Refining a nanobody against a TusE/DsrC/DsvC family sulfur relay protein

The surface that the nanobody covered was a largely helical patch on a TusE/DsrC/DsvC family sulfur relay protein from a Hyphomicrobiales bacterium, where charged side chains lay beside small hydrophobic ones. Every structure and binding outcome here was a prediction from modeled complexes, with nothing measured.

Target sequence: MHDILHPSQTGQNNEFPNAPVGWTTTEAQEKALAFGIKLGEDHWELVKVLQGCYAEDQNPPVRRLCDALAAVFKPRGGRKYLQQLFPGGPVTQGCAIAGLEPPAGTTNGSVGSVQ

Starting nanobody: EVQLVESGGGLVQAGGSLRLSCAASGFTVSDYDIYWYRQAPGKEREWVAAIGDDDLTDYADSVKGRFTISRDNSKNTVYLQMNSLKPEDTAVYYCNVLILLSGTRLKTYWGQGTQVTVSS

A model of the two together, with the target as the first chain:
């Protein structure tokens, strides 16, 4: 979002076209701070990917979210890089920051489906 | 135009084998991660297997050791070899690819599916 502080910042909803109703970047930054994460450009891209997945399917399986993130971030280091961005799991922490309900199966930590 | 066409399904006795094919057009299968999913009547669609553009493979626990995903790049086709089939494997099987359209926008492409029925 540091690039979102660019001169055209009046279009914040246009930057996050699939954001949930009432979600704000301030709320996202507050939640990220609670995780010990300072949001950068790649974190915001991850948020957009997750919000887009939920716009296509209101109840996406966790595997779908992991695959979508892997597809977008593959040139940047894939799953290893995603773990660096979100040490507590890119899907779990990303959904929380993006204002999304966690996907089915993320409540069972024994499956390892939480990324 | 991206298309995925599954074939090779049918009726088979428990313990039998089938090989499913996913013929792709509009993209090169070796450039993407390709997935098999299945959906049994009254159940949610579940992931079965994946093959990455790095040729690494992965499987759901319920099929590991019995199913093998592979790719023939000369035919632009992905396969699912299913051995030791059980009645619980009865489902419509789909192949799937995620393609990045622009920025962070992904498009999901599914085939029409092929029915696999395993009789006891």
């Amino acid at each position: 979002m540091h690039d979102i502080l660019h001169p055209s910042q009046t279009g914040q909803n246009n930057e996050f076209p699939n954001a949930p109703v009432g979600w704000t970047t301030t709320e996202a930054q507050e939640k990220a701070l609670a995780f010990g994460i300072k949001l950068g450009e790649d974190h915001w891209e991850l948020v957009k990917v997750l919000q887009g997945c939920y716009a296509e399917d209101q109840n996406p399986p966790v595997r779908r979210l992991c695959d979508a993130l892997a597809a977008v971030f593959k040139p940047r280091g894939g799953r290893k890089y995603l773990q660096q961005l979100f040490p507590g799991g890119p899907v779990t922490q990303g959904c929380a920051i993006a204002g999304l309900e966690p996907p089915a199966g993320t409540t069972n930590g024994s499956v390892g489906s939480v990324q | 135009e991206v298309q995925l066409v599954e074939s090779g399904g049918g009726l088979v006795q428990a313990g039998g084998s089938l090989r499913l094919s996913c013929a792709a057009s509009g993209f090169t299968v070796s450039d993407y991660d390709i997935y098999w999913y299945r959906q049994a009547p009254g159940k949610e669609r579940e992931w079965v297997a994946a093959i990455g553009d790095d040729d690494l493979t992965d499987y759901a626990d319920s099929v590991k050791g019995r199913f093998t995903i592979s790719r023939d790049n000369s035919k632009n086709t992905v396969y699912l070899q299913m051995n030791s089939l059980k009645p619980e494997d009865t489902a419509v099987y789909y192949c799937n690819v995620l393609i990045l359209l622009s920025g962070t926008r992904l498009k999901t492409y599914w085939g029409q599916g092929t029915q696999v029925t395993v009789s006891s």

Residues were numbered sequentially along each chain, without an antibody numbering scheme. Each candidate carried one or more changes to the incumbent, the best binder up to that point, and was judged against it.

The first candidate carried Leu100Asp in CDR3, where the leucine only grazed the target's Val72. With this change, the binder was predicted to bind worse. The modeled complex was too uncertain to assign new contacts, but a charge beside a hydrophobic valine was plausibly costly, because it would give up water without gaining a partner.

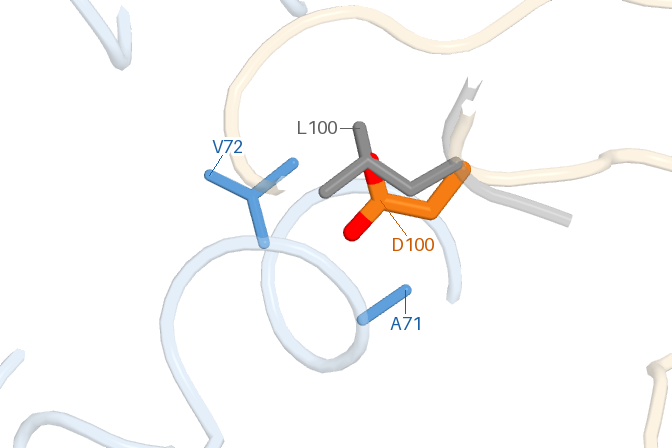
Leu100Asp near the target's Ala71 and Val72, with the old side chain gray, the new one orange and target residues blue. Each close-up shows one of several predicted models, with close polar atoms joined by dashes; the description keeps to bonds found in a majority of the models.

Asp53Asn, in CDR2, replaced an aspartate that lay against the target's Lys74 and formed a salt bridge with it. In its presence, predicted binding appeared about the same, and the incumbent stayed. The asparagine made no consistent contact, so the salt bridge had probably contributed little, as is common for ion pairs exposed to water.

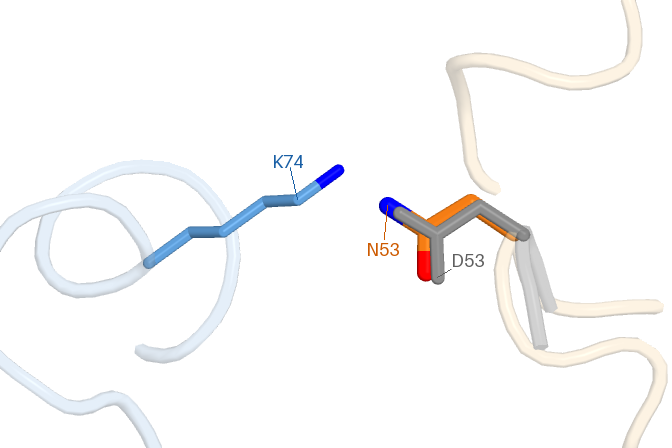
Asp53Asn and the target's Lys74, with the old binder laid onto the new pose.

One candidate combined Asp53Leu, Thr104Gly and Leu106Trp. Asp53 had paired with the target's Lys74, while in CDR3 Thr104 had rested on the target's Glu45 and Val49, and Leu106 on its Ala68 and Val72. This binder was computed to bind more weakly than the incumbent. No dependable pose emerged. The bulky tryptophan may have fitted poorly, but no single change could be blamed.

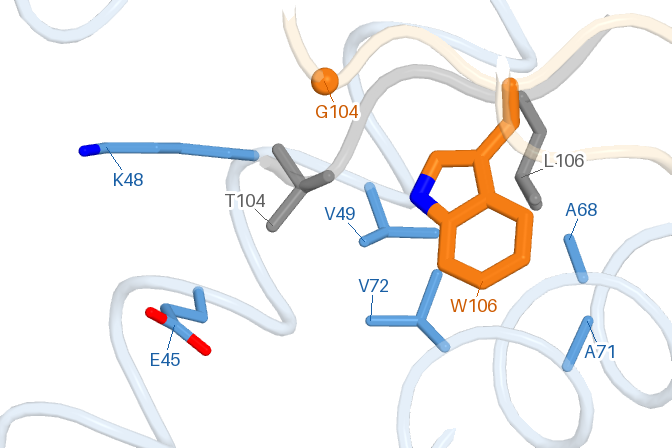
Leu106Trp and Thr104Gly laid onto the earlier design's pose, near the target's Glu45, Val49, Ala68 and Val72.

Leu98Met altered a CDR3 residue nestled against the target's Arg64, Asp67 and Ala68. The prediction was a far better binder, and it became the incumbent. Methionine touched the same three residues. Elsewhere, the binder's Tyr37 and Thr108 gained contact with the target's Asp57 and Glu56 respectively, while Thr104 left the target's Val49. The unbranched, flexible side chain probably let the two surfaces settle together more closely.

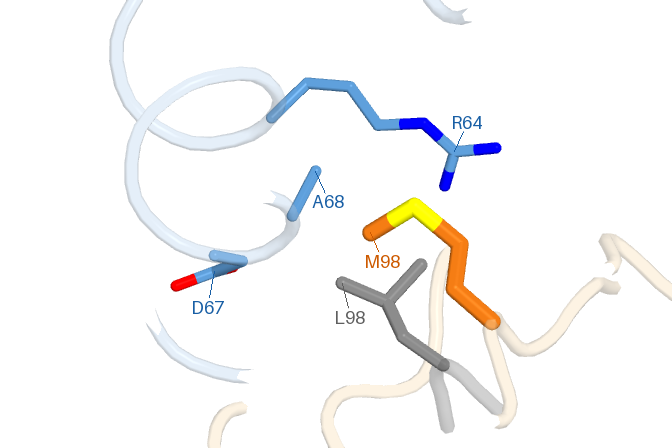
Leu98Met beside the target's Arg64, Asp67 and Ala68.

Tyr35Phe removed a hydroxyl from CDR1. In the incumbent, this tyrosine leaned on the target's Arg64 and Asp67 and hydrogen-bonded to Asp67 and the backbone of Arg63. Once the change was made, the binder was expected to bind far worse. Phenylalanine kept only the packing against Asp67, the binder moved, and its Tyr37 lost a hydrogen bond to the target's Asp57. The ring apparently needed a hydrogen-bond donor to anchor it among these polar groups.

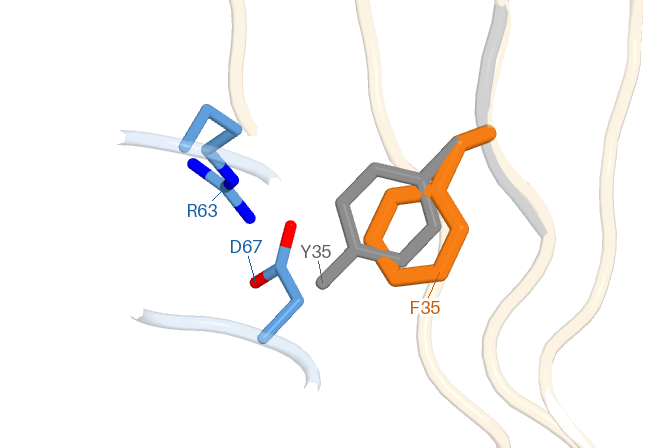
Tyr35Phe with the target's Arg63 and Asp67, the old binder laid onto the new pose.

Gly52Asp added a side chain in CDR2, where the glycine just brushed the target's Arg63. In its presence, modeled binding appeared greatly diminished. The aspartate found no lasting partner, and the binder sat differently, gaining some contacts but losing that of its Tyr35 with the target's Arg64. The position may have lacked room, or required a backbone shape that suits glycine.

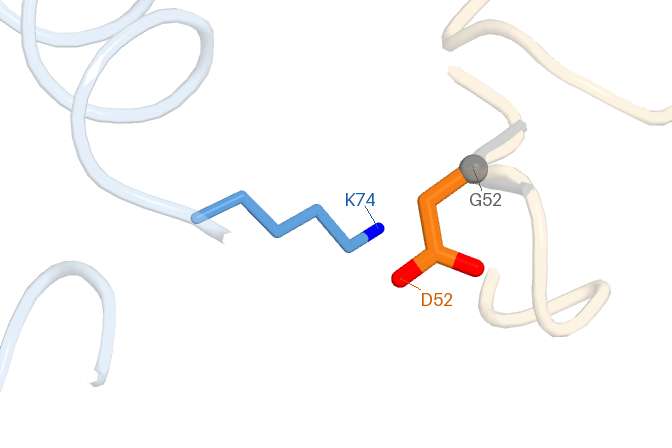
Gly52Asp and the target's Lys74, with the old binder laid onto the new pose.

Asp33Asn changed a CDR1 aspartate that pressed against the target's Asp67, placing two negative charges close together. This candidate was predicted to bind more strongly and took over as the incumbent, retaining Met98. Asparagine preserved the contact with nearly the same shape and no charge, so relief of repulsion was the likely explanation.

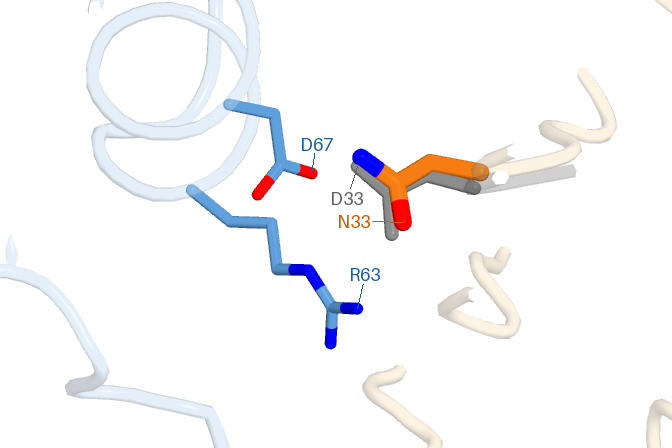
Asp33Asn beside the target's Arg63 and Asp67.

Tyr35Trp, Asp53Ser and Thr104Gly came together. Tyr35 lay against the target's Arg64 and Asp67, with a hydrogen bond to the latter. Asp53 by then had no regular partner, and Thr104 touched the target's Glu45 and Val72. The trio gave a likely better binder in the prediction, and all three were carried forward.

Trp35 spread across the target's Pro61, Arg63 and Arg64 while still hydrogen-bonding to Asp67, and the binder's Asn33 gained its own hydrogen bond to that aspartate. Ser53 stayed unengaged, and Gly104 scarcely reached the target's Glu45. A broader ring that kept a donor was an appealing explanation, but its contribution was not isolated.

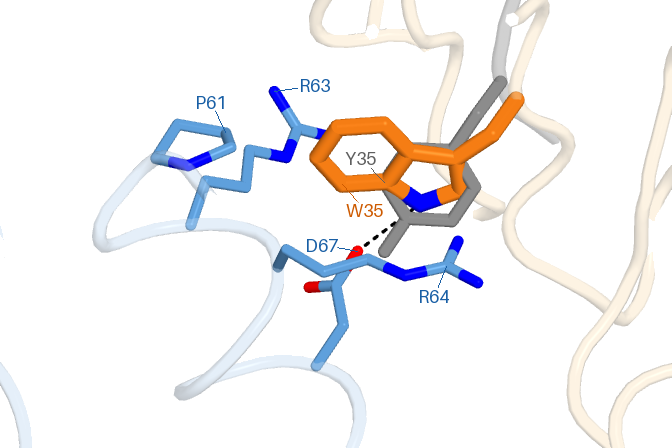
Tyr35Trp among the target's Pro61, Arg63, Arg64 and Asp67.

Leu106Ser shortened the CDR3 side chain that covered the target's Ala68 and Val72. With serine there, the binder was predicted to bind far worse. It could not be placed reliably on the target. A small polar residue presumably left that hydrophobic spot without the cover leucine had supplied.

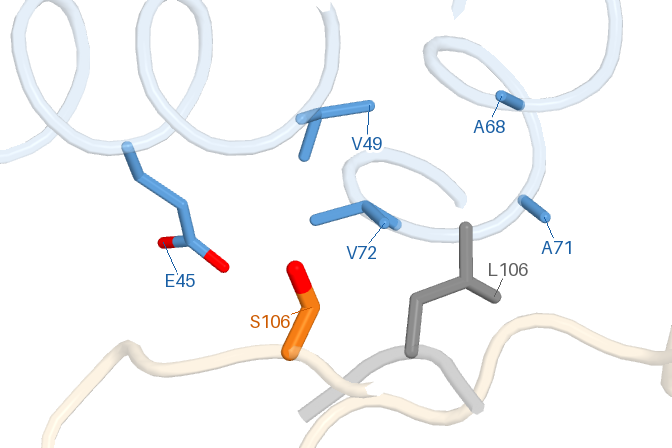
Leu106Ser near the target's Val49, Ala68, Ala71 and Val72.

Gly52Ala put a methyl group on the glycine that skimmed the target's Arg63. In its presence, computed binding appeared sharply reduced. Alanine made no persistent contact, and the contacts did not explain the loss. Since a neutral residue also fared badly, charge alone was unlikely to account for the earlier aspartate result.

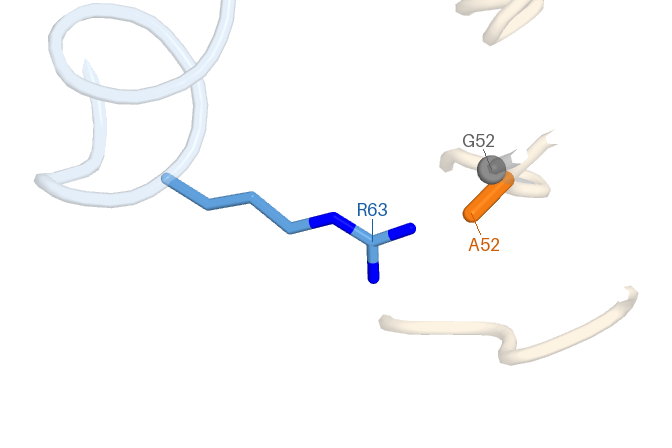
Gly52Ala beside the target's Arg63.

Another candidate joined two reversions, Trp35Tyr and Met98Leu, with Thr108Ile in CDR3. Trp35 spanned the target's Pro61, Arg63 and Arg64 and bonded to Asp67, Met98 met its Arg64, Asp67 and Ala68, and Thr108 touched and hydrogen-bonded to its Glu56. This binder was expected to bind far more weakly than the incumbent.

Tyr35 kept the bond to Asp67 but no longer reached Pro61 or Arg63, Leu98 held only Ala68, and Ile108 touched Glu56 without being able to hydrogen-bond. Each loss could have mattered, and their shares were unknown.

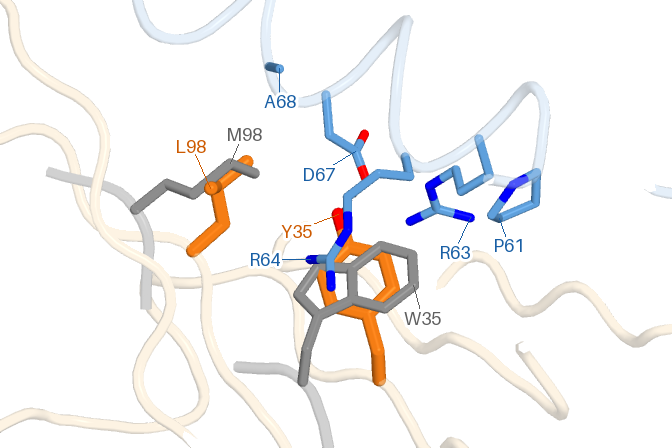
Trp35Tyr and Met98Leu with the target's Pro61, Arg63, Arg64, Asp67 and Ala68.

Leu106Phe placed an aromatic ring where leucine sat on the target's Ala68 and Val72. The model made this a much poorer binder than the incumbent. The ring lay against the target's Val49 and Cys53 instead, and the binder's framework Trp110 lost touch with the target's Glu56. Hydrophobicity was evidently insufficient without a shape that fitted the original site.

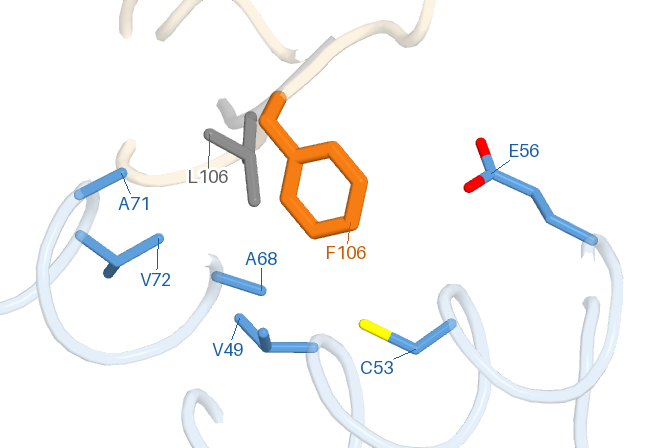
Leu106Phe among the target's Val49, Cys53, Glu56, Ala68 and Val72.

Thr108Asp introduced a negative charge at the threonine that contacted and hydrogen-bonded to the target's Glu56. With the change made, the binder was computed to bind far worse. Asp108 formed a salt bridge with the target's Arg64, but the binder was displaced. Its Trp35 lost the hydrogen bond to the target's Asp67, and its Glu44 and Trp110 parted from the target's Gln58 and Glu56. Repulsion from Glu56 probably helped drive a rearrangement that one new ion pair could not repay.

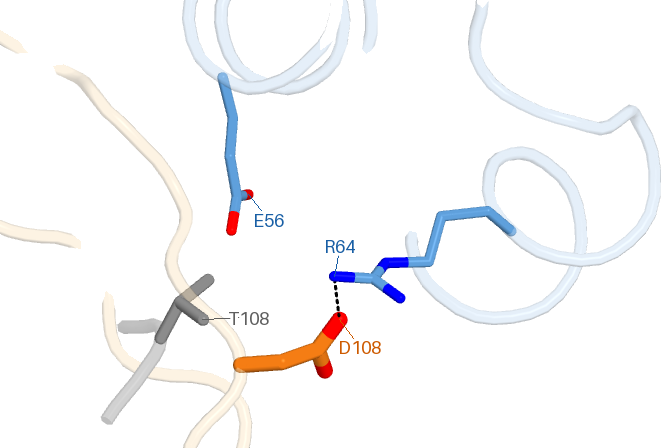
Thr108Asp with the target's Glu56 and Arg64.

Leu106Gln offered a polar side chain of roughly similar size in place of the leucine on the target's Ala68 and Val72. In its presence, predicted binding appeared much diminished. Glutamine retained Val72 but lost Ala68, and gains elsewhere, including a salt bridge from the binder's Asp58 to the target's Arg63, did not compensate. Taken with serine and phenylalanine, this suggested that the site needed both nonpolar character and leucine's shape.

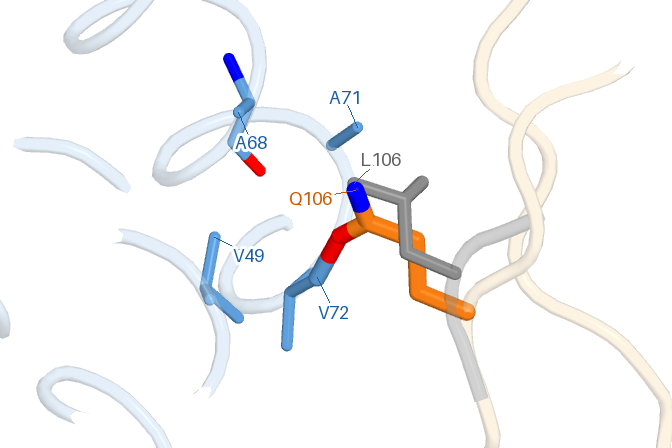
Leu106Gln near the target's Val49, Ala68, Ala71 and Val72.

Gly52Ser gave a small polar side chain to the glycine at the fringe of the target's Arg63. This candidate was modeled as binding more weakly than the incumbent. Serine kept the faint contact, and the binder's Trp35 added packing against the target's Asp67. The penalty was milder than for the smaller alanine, so crowding alone was an incomplete explanation. A backbone preference for glycine remained plausible.

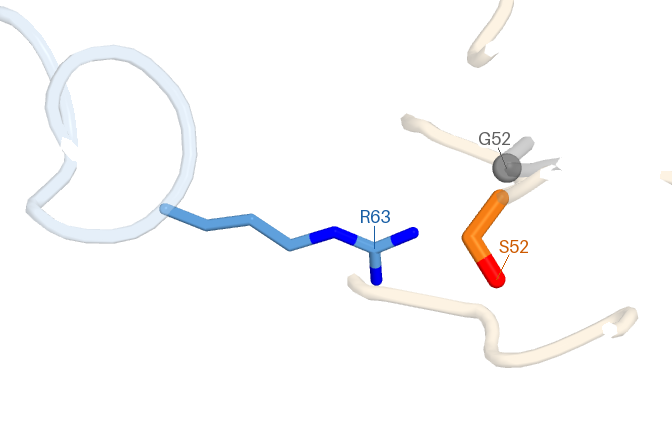
Gly52Ser beside the target's Arg63.

Asn33Tyr enlarged the residue that touched and hydrogen-bonded to the target's Asp67. It yielded, by prediction, a far poorer binder. The model offered no trustworthy arrangement of the complex, leaving the reason uncertain. Tyrosine can donate a hydrogen bond, but its rigid ring may have been too long for a gap that asparagine bridged.

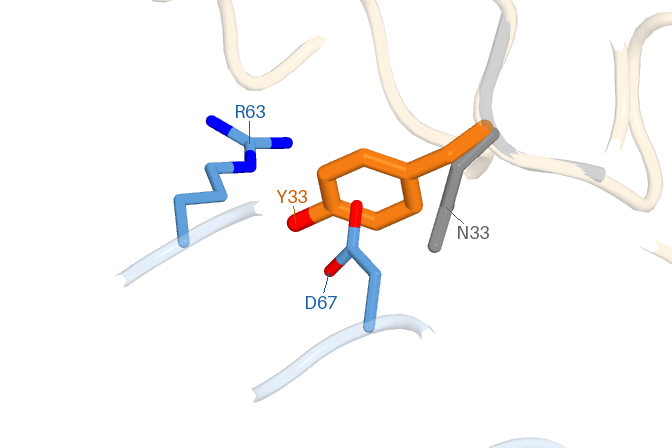
Asn33Tyr laid onto the earlier design's pose, near the target's Arg63 and Asp67.

Asn33Arg put a positive charge in place of the same asparagine, a hydrogen-bond partner of the target's Asp67. With arginine there, the binder was expected to bind worse. It formed a salt bridge with Asp67 but also pressed against the target's like-charged Arg63. The binder's Asp58 gained a salt bridge to Arg63, while its Trp35 and the backbone of its Leu56 lost hydrogen bonds to Asp67 and Arg63 respectively. With opposite charges adjacent on the target, either charge at binder position 33 seemed to meet repulsion.

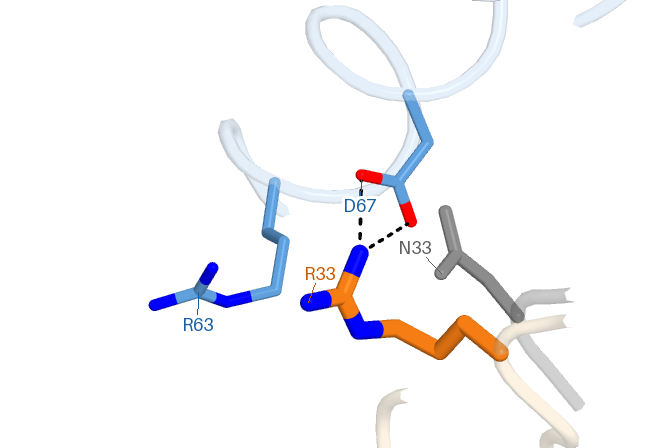
Asn33Arg with the target's Arg63 and Asp67.

The best design overall carried Asp33Asn, Tyr35Trp, Asp53Ser, Leu98Met and Thr104Gly. It was predicted to bind far better than the starting nanobody, with a confidently modeled interface.

Final nanobody: EVQLVESGGGLVQAGGSLRLSCAASGFTVSDYNIWWYRQAPGKEREWVAAIGSDDLTDYADSVKGRFTISRDNSKNTVYLQMNSLKPEDTAVYYCNVMILLSGGRLKTYWGQGTQVTVSS

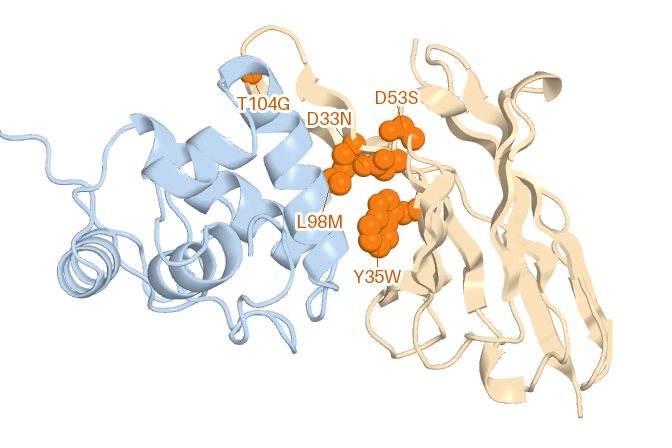
The whole final complex, with the target pale blue, the binder pale orange and side chains that differ from the start as orange spheres.

The predictions favored a binder centered on the target's Arg63, Arg64 and Asp67. Facing them, the preferred binder residues were a compact, neutral asparagine at 33, an aromatic hydrogen-bond donor at 35 (tryptophan in the best design) and a flexible methionine at 98. The binder's Tyr37 and Asn96 added hydrogen bonds to the target's Arg64, though neither was varied. On the target's Ala68 and Val72, the models favored leucine at binder position 106, with Leu100 alongside. Facing the target's Glu56, they favored the uncharged, hydrogen-bonding Thr108.

The predictions argued against replacing the binder's Gly52, putting charge or bulk at 33, removing the donor at 35, adding acid at 100 or 108, and using polar or aromatic residues at 106. Binder positions 53 and 104 contributed little contact in the best design. Throughout, the models favored close fit and neutral hydrogen bonds over added salt bridges on this charged surface.